Biochemist: The target is the antitoxin HigA from Ferrimonas sediminicola: MKHMNTESITTLESAIEQFPFICEIRTPEEHEKALILMDQLTDDYDVNLAIIDILWPTIERYEKSAPELTKFNDELAKLNRGIE

The starting minibinder is: SKAAIRYARAALSAFKQLAENGVAKMSKQEIKQKIIEIVLKLAKEEGEEDIEEIVEATEDNVEIAEAIIERRQ

Where do they meet?

Structural biologist: The binder's three helices cover two largely hydrophobic target patches, around Leu35 and Trp56 and around Phe72 and Leu76, bordered by acidic residues. Every structure and outcome here is computed, with no affinity measurements behind it.

Biochemist: Binder Lys16 touches target Trp56 and pairs with Glu60; binder Ala24 touches target Ile83. Should I expect Lys16Glu/Ala24Arg to boost binding?

Structural biologist: No, expect no real change. Glu16 sits near Glu60's like charge but hydrogen-bonds to Trp56, perhaps compensating, while Arg24 still meets Ile83. The start remains the running best.

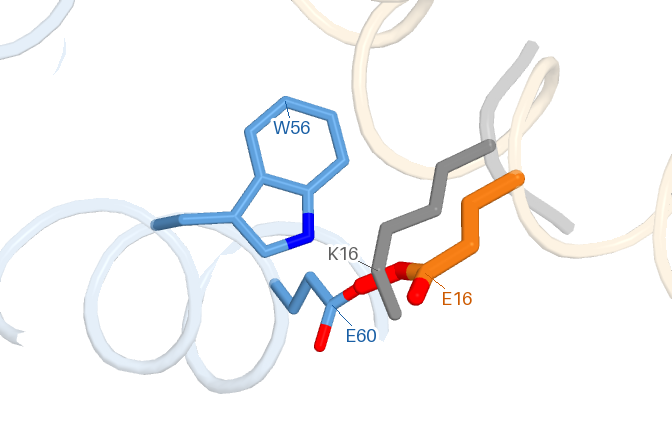
Lys16Glu beside target Trp56 and Glu60, with the old side chain gray, the new orange and target residues blue. Each close-up shows one of several predicted models, with close polar atoms joined by dashes; the description keeps to bonds found in a majority of the models.

Biochemist: Binder Glu46 has no steady partner; Arg71 lies against target Tyr45 and pairs with Asp46. Does Glu46Asp/Arg71Tyr sacrifice binding strength?

Structural biologist: Yes, predicted strength falls. The binder's new aspartate pairs with target Lys71, and Tyr71 still touches Tyr45, but losing the salt bridge to target Asp46 may outweigh that.

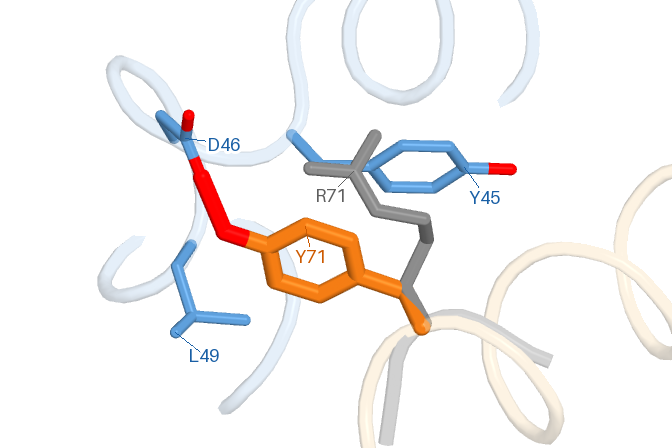
Arg71Tyr beside target Tyr45, Asp46 and Leu49.

Biochemist: Binder Ala10 touches target Leu69 and Phe72; Leu18 touches target Leu76 and Leu79. What's Ala10His/Leu18Asn likely to do to binding?

Structural biologist: Likely diminish it greatly. His10 keeps alanine's partners, while Asn18 trades hydrophobic packing for a hydrogen bond to target Asn80. Polar groups probably suit this oily patch poorly.

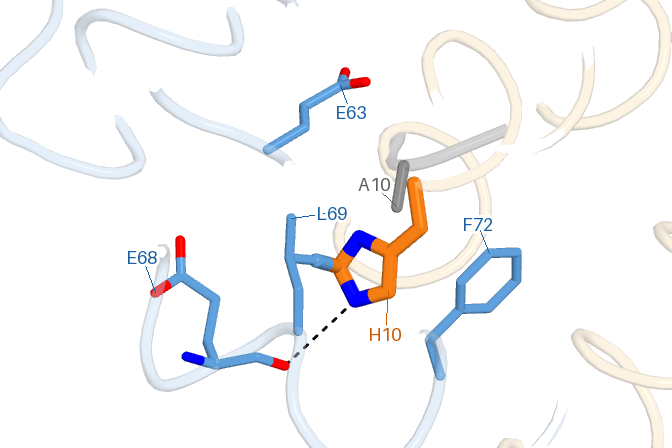
Ala10His beside target Leu69 and Phe72.

Biochemist: Binder Val23 rests on target Ile83 and Glu84; Ala65 grazes target Trp56. Should I expect Val23Glu/Ala65Asn to boost binding?

Structural biologist: No, expect a decline. Asn65 hydrogen-bonds to Trp56, but Glu23 nearly loses both partners, possibly repelled by Glu84.

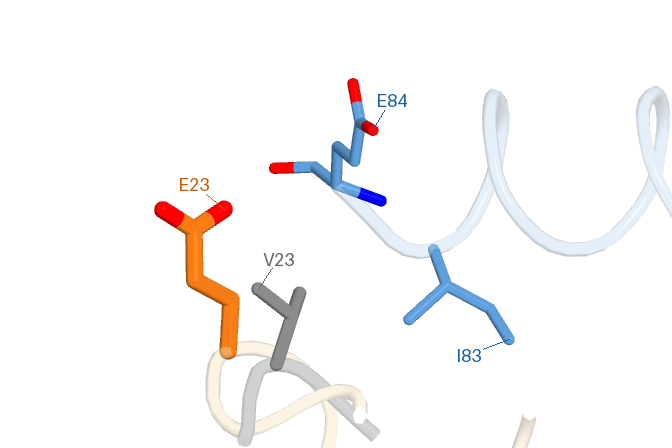
Val23Glu beside target Ile83 and Glu84.

Biochemist: Binder Ala14 meets target Phe72 and Leu76; Lys34 meets target Leu79. Does Ala14Met/Lys34Trp sacrifice binding strength?

Structural biologist: Yes, the predicted loss is large. Both keep their partners and Trp34 adds target Glu75, but other contacts disappear. The extra bulk may prevent the helices from seating closely.

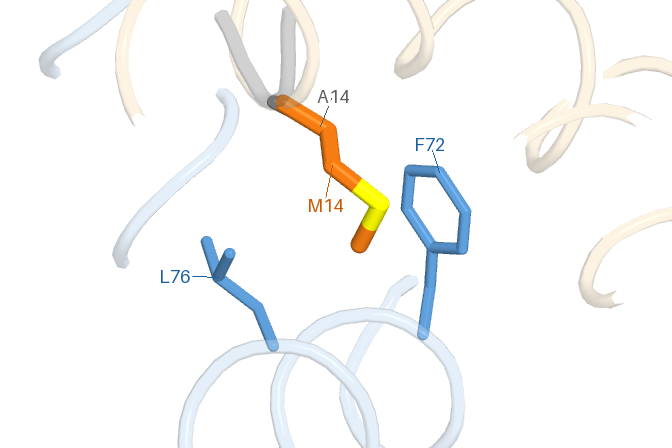
Ala14Met beside target Phe72 and Leu76.

Biochemist: Binder Leu42 lies against target Lys71, Phe72 and Glu75; Ile69 touches target Trp56. What's Leu42Ala/Ile69Ser likely to do?

Structural biologist: Likely diminish binding sharply. Ala42 makes no lasting contact and Ser69 only brushes Trp56, presumably leaving both aromatic patches less covered.

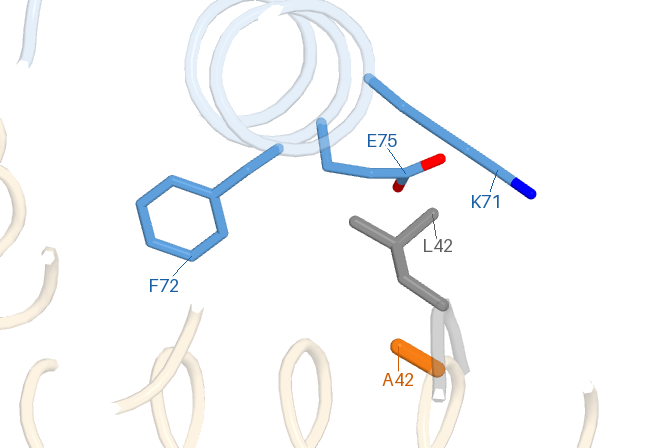
Leu42Ala beside target Lys71, Phe72 and Glu75.

Biochemist: Binder Ser13 touches target Glu60 and hydrogen-bonds to Glu63; Lys16 meets target Trp56 and Glu60. Should I expect Ser13Thr/Lys16Tyr to boost binding?

Structural biologist: Yes, a boost is likely. Thr13 keeps the hydrogen bonds and also reaches Trp56, which Tyr16 touches too. Better burial of that ring may outweigh the lost Glu60 salt bridge, though neither substitution can be credited alone. This variant becomes the running best.

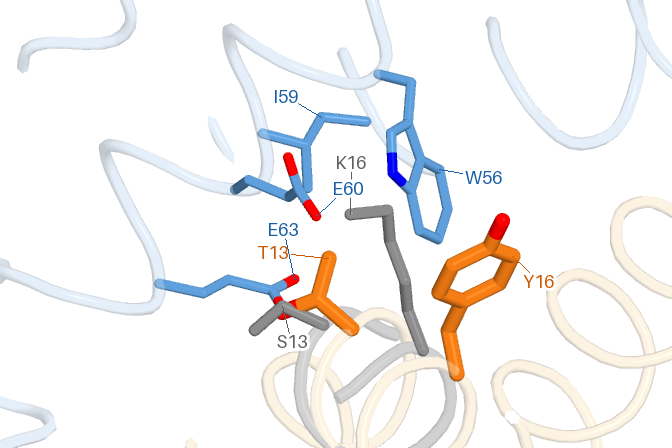
Ser13Thr/Lys16Tyr beside target Trp56, Ile59, Glu60 and Glu63.

Biochemist: With binder Thr13 and Tyr16 making those contacts, does Thr13Arg/Tyr16Met sacrifice binding strength?

Structural biologist: No, predicted strength is preserved. Arg13 forms a salt bridge with target Glu63 and a hydrogen bond with Asn73, plausibly replacing threonine's bonds, and Met16 still covers Trp56. The running best stands.

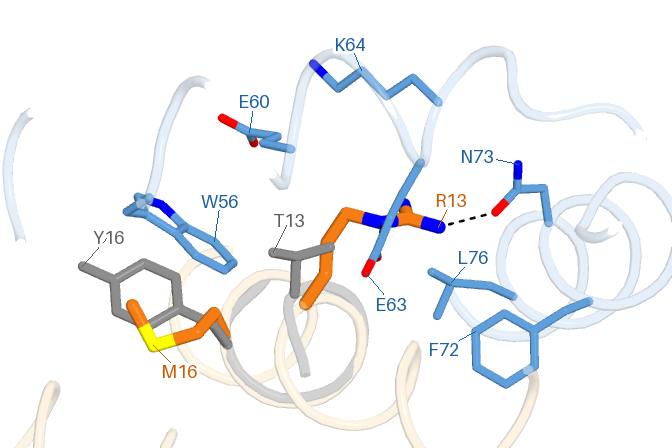
Thr13Arg/Tyr16Met beside target Trp56, Glu60, Glu63 and Asn73.

Biochemist: Binder Thr13 bonds to target Glu63, and Ile64 touches target Asp39. What's Thr13Trp/Ile64Tyr likely to do?

Structural biologist: Likely weaken binding greatly. Trp13 reaches target Leu35 and Ile59 but makes no hydrogen bond to Glu63, while Tyr64 shifts to bond with target Thr42. Lost polar bonding and crowding by two large rings could both contribute.

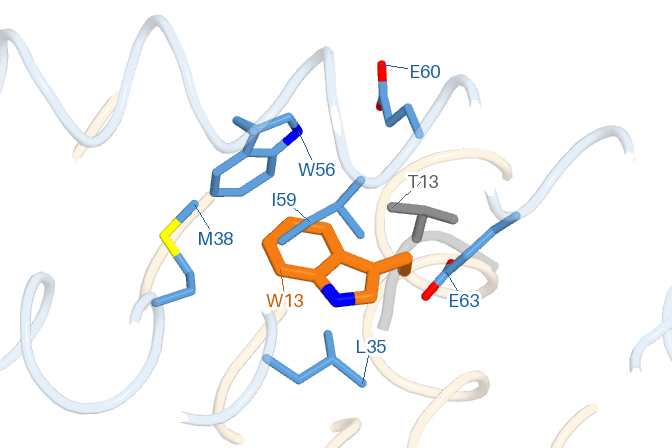
Thr13Trp beside target Leu35, Trp56, Ile59 and Glu63.

Biochemist: Binder Tyr16 rests on target Trp56, and loop residue Met26 on target Ile83. Should I expect Tyr16Leu/Met26Ile to boost binding?

Structural biologist: No, expect a steep decline. Both replacements keep their partners. Binder Thr13 loses a backbone hydrogen bond to target Glu63, but the contacts don't explain so large a drop.

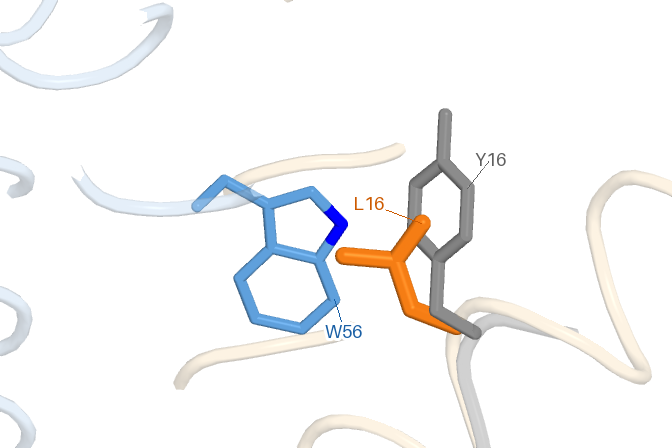
Tyr16Leu beside target Trp56.

Biochemist: Binder Ile35 grazes target Phe72; Ile64 meets target Asp39. Does Ile35Gly/Ile64Val sacrifice binding strength?

Structural biologist: Yes, heavily, by prediction. Gly35 still grazes Phe72, and Val64 touches target Met38 as well as Asp39. The cause may lie within the binder, since glycine could destabilize helix 2 and its packing.

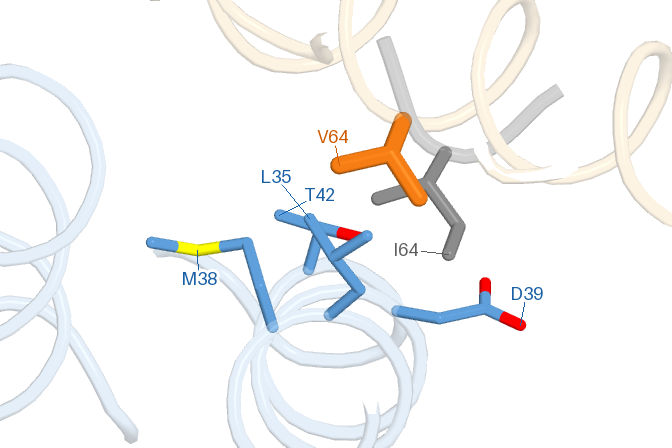
Ile64Val beside target Met38 and Asp39.

Biochemist: Binder Arg9 touches target His31 and Leu35 and pairs with Glu32; Ala11 skims target Phe72. What's Arg9Gln/Ala11Val likely to do?

Structural biologist: Likely diminish binding. Val11 settles against Phe72, but Gln9 retains only Leu35. Giving up a salt bridge at this acidic edge probably costs more than the packing returns.

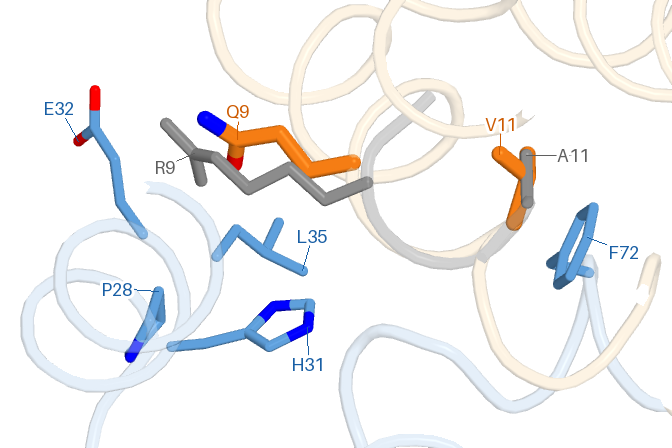
Arg9Gln/Ala11Val beside target His31, Glu32, Leu35 and Phe72.

Biochemist: In helix 3, binder Ile64 meets target Asp39, and Ile68 spans target Met38, Thr42 and Trp56. Should I expect Ile64Thr/Ile68Ala to boost binding?

Structural biologist: No, expect a large decline. Thr64 hydrogen-bonds to Asp39, while Ala68 touches target Tyr45 and Trp56 but loses Met38 and Thr42. The new bond seemingly cannot replace the missing hydrophobic bulk.

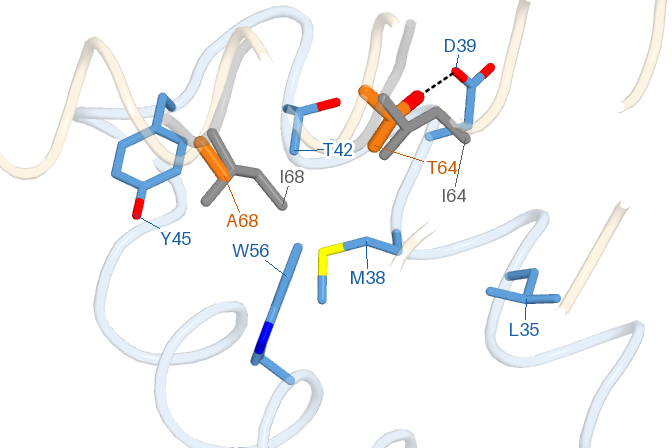
Ile64Thr/Ile68Ala beside target Met38, Asp39, Thr42, Tyr45 and Trp56.

Biochemist: Binder Ala11 hardly reaches target Phe72, and binder Gln17 now has no steady partner. Does Ala11Thr/Gln17Asn sacrifice binding strength?

Structural biologist: No, predicted strength improves. Thr11 presses against Phe72, Asn17 hydrogen-bonds to target Glu60, and binder Glu46 gains a salt bridge with target Lys71. Either substitution may help by adding contact with little bulk. Both join the running best.

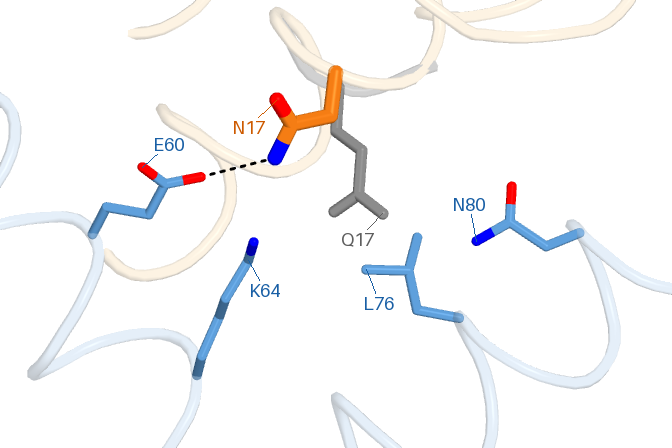
Gln17Asn beside target Glu60, Lys64, Leu76 and Asn80.

Biochemist: Binder Thr11 now touches target Phe72, while binder Ala65 has no lasting contact. What's Thr11Ser/Ala65Gly likely to do?

Structural biologist: Likely diminish binding severely. Ser11 scarcely reaches Phe72, Gly65 gains no partner, and binder Asn17 loses its hydrogen bond. Glycine may loosen helix 3, compounding the reduced packing.

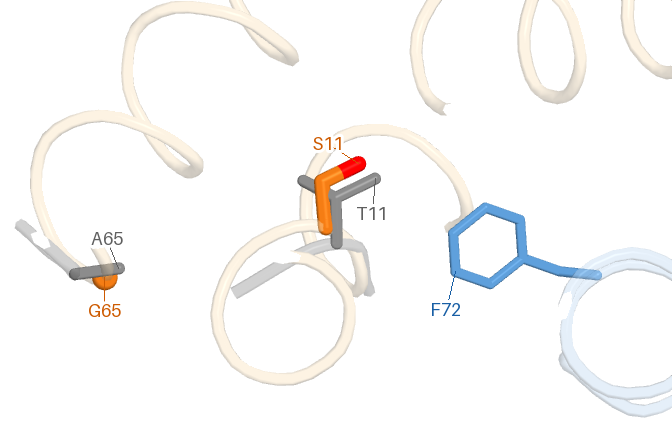
Thr11Ser/Ala65Gly shown with target Phe72.

Biochemist: Binder Lys34 touches target Leu79, and Ile64 touches target Asp39. Should I expect Lys34Met/Ile64Leu to boost binding?

Structural biologist: No, expect little change. Met34 keeps Leu79, and Leu64 adds target Met38 and Thr42, while binder Ile68 loses Thr42. These similarly sized residues seem merely to redistribute packing, so the running best stays.

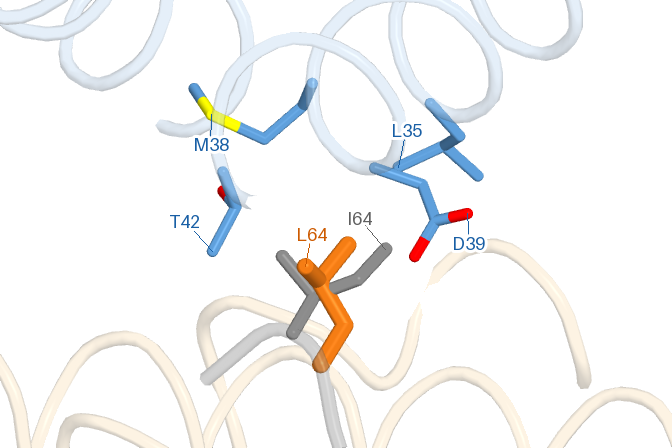
Ile64Leu beside target Met38, Asp39 and Thr42.

Biochemist: Binder Ile38 and Leu42 share target Phe72 and Glu75, and reach Leu79 and Lys71 respectively. Does Ile38Val/Leu42Gln sacrifice binding strength?

Structural biologist: Yes, a large sacrifice is expected. Val38 keeps its partners and adds target Leu76, but Gln42 holds only Lys71. Binder Ala14 also leaves Phe72, suggesting that the hydrophobic cluster around that ring opens.

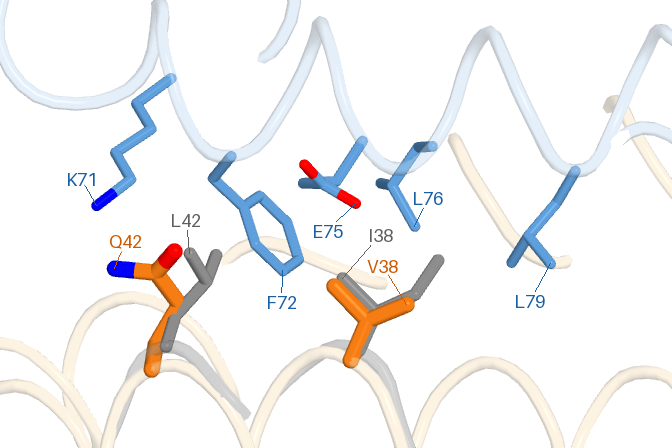
Ile38Val/Leu42Gln beside target Lys71, Phe72, Glu75, Leu76 and Leu79.

Biochemist: Binder Thr11 meets target Phe72; Leu12 meets target Leu35, Trp56 and Ile59. What's Thr11Ser/Leu12Met likely to do?

Structural biologist: Likely nothing much. Ser11 nearly loses Phe72, while Met12 keeps leucine's partners and adds target Met38, perhaps compensating. Serine's tolerance here points toward Gly65 as the larger problem in Thr11Ser/Ala65Gly, without proving it.

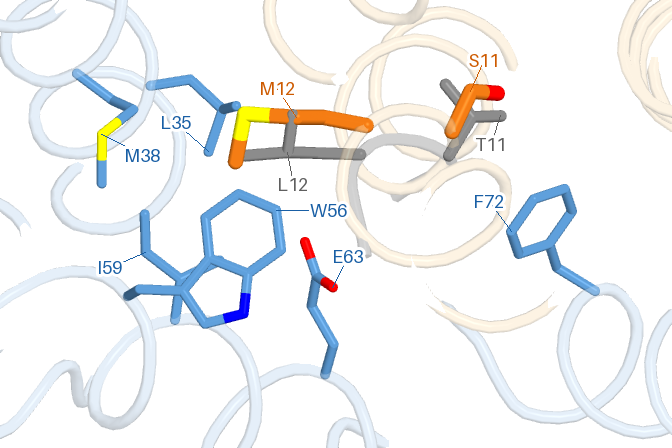
Thr11Ser/Leu12Met beside target Leu35, Met38, Trp56, Ile59 and Phe72.

Biochemist: Which design is best overall?

Structural biologist: The one carrying Ala11Thr/Ser13Thr/Lys16Tyr/Gln17Asn, all in helix 1. It is predicted to bind far better than the start, with a confidently modelled interface: SKAAIRYARATLTAFYNLAENGVAKMSKQEIKQKIIEIVLKLAKEEGEEDIEEIVEATEDNVEIAEAIIERRQ

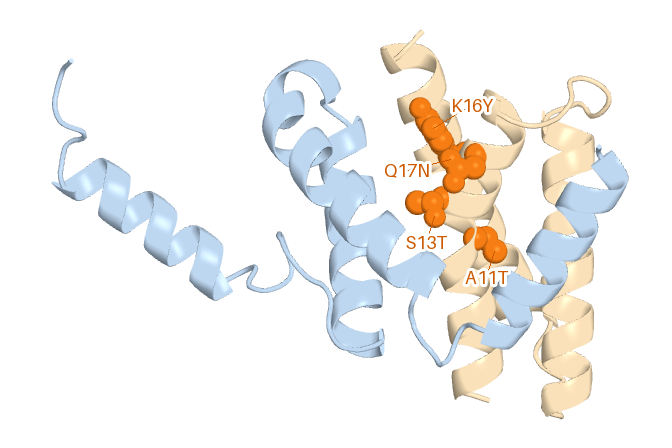
The final complex, with the target pale blue, the binder pale orange and side chains that differ from the start as orange spheres.

Biochemist: So what does this target want from a binder?

Structural biologist: The predictions favor close hydrophobic cover for two target rings. Phe72 is enclosed by binder Tyr7, Ile38, Val39 and Leu42, with small side chains at 10, 11 and 14. Trp56 is covered by binder Leu12, Thr13, Tyr16 and Ile68, while nearby position 64 suits isoleucine or leucine.

They also favor partners for the target's acids: hydrogen bonds from binder Thr13 and Asn17 to Glu63 and Glu60, and salt bridges from binder Arg9 and Arg71 to Glu32 and Asp46.

Because substitutions come in pairs, individual blame is uncertain. Still, the predictions disfavor small or polar replacements for binder Leu42 and Ile68, extra bulk at 10 and 14, large rings at 13 and 64, removing the charge at 9 or 71, and glycine within the helices.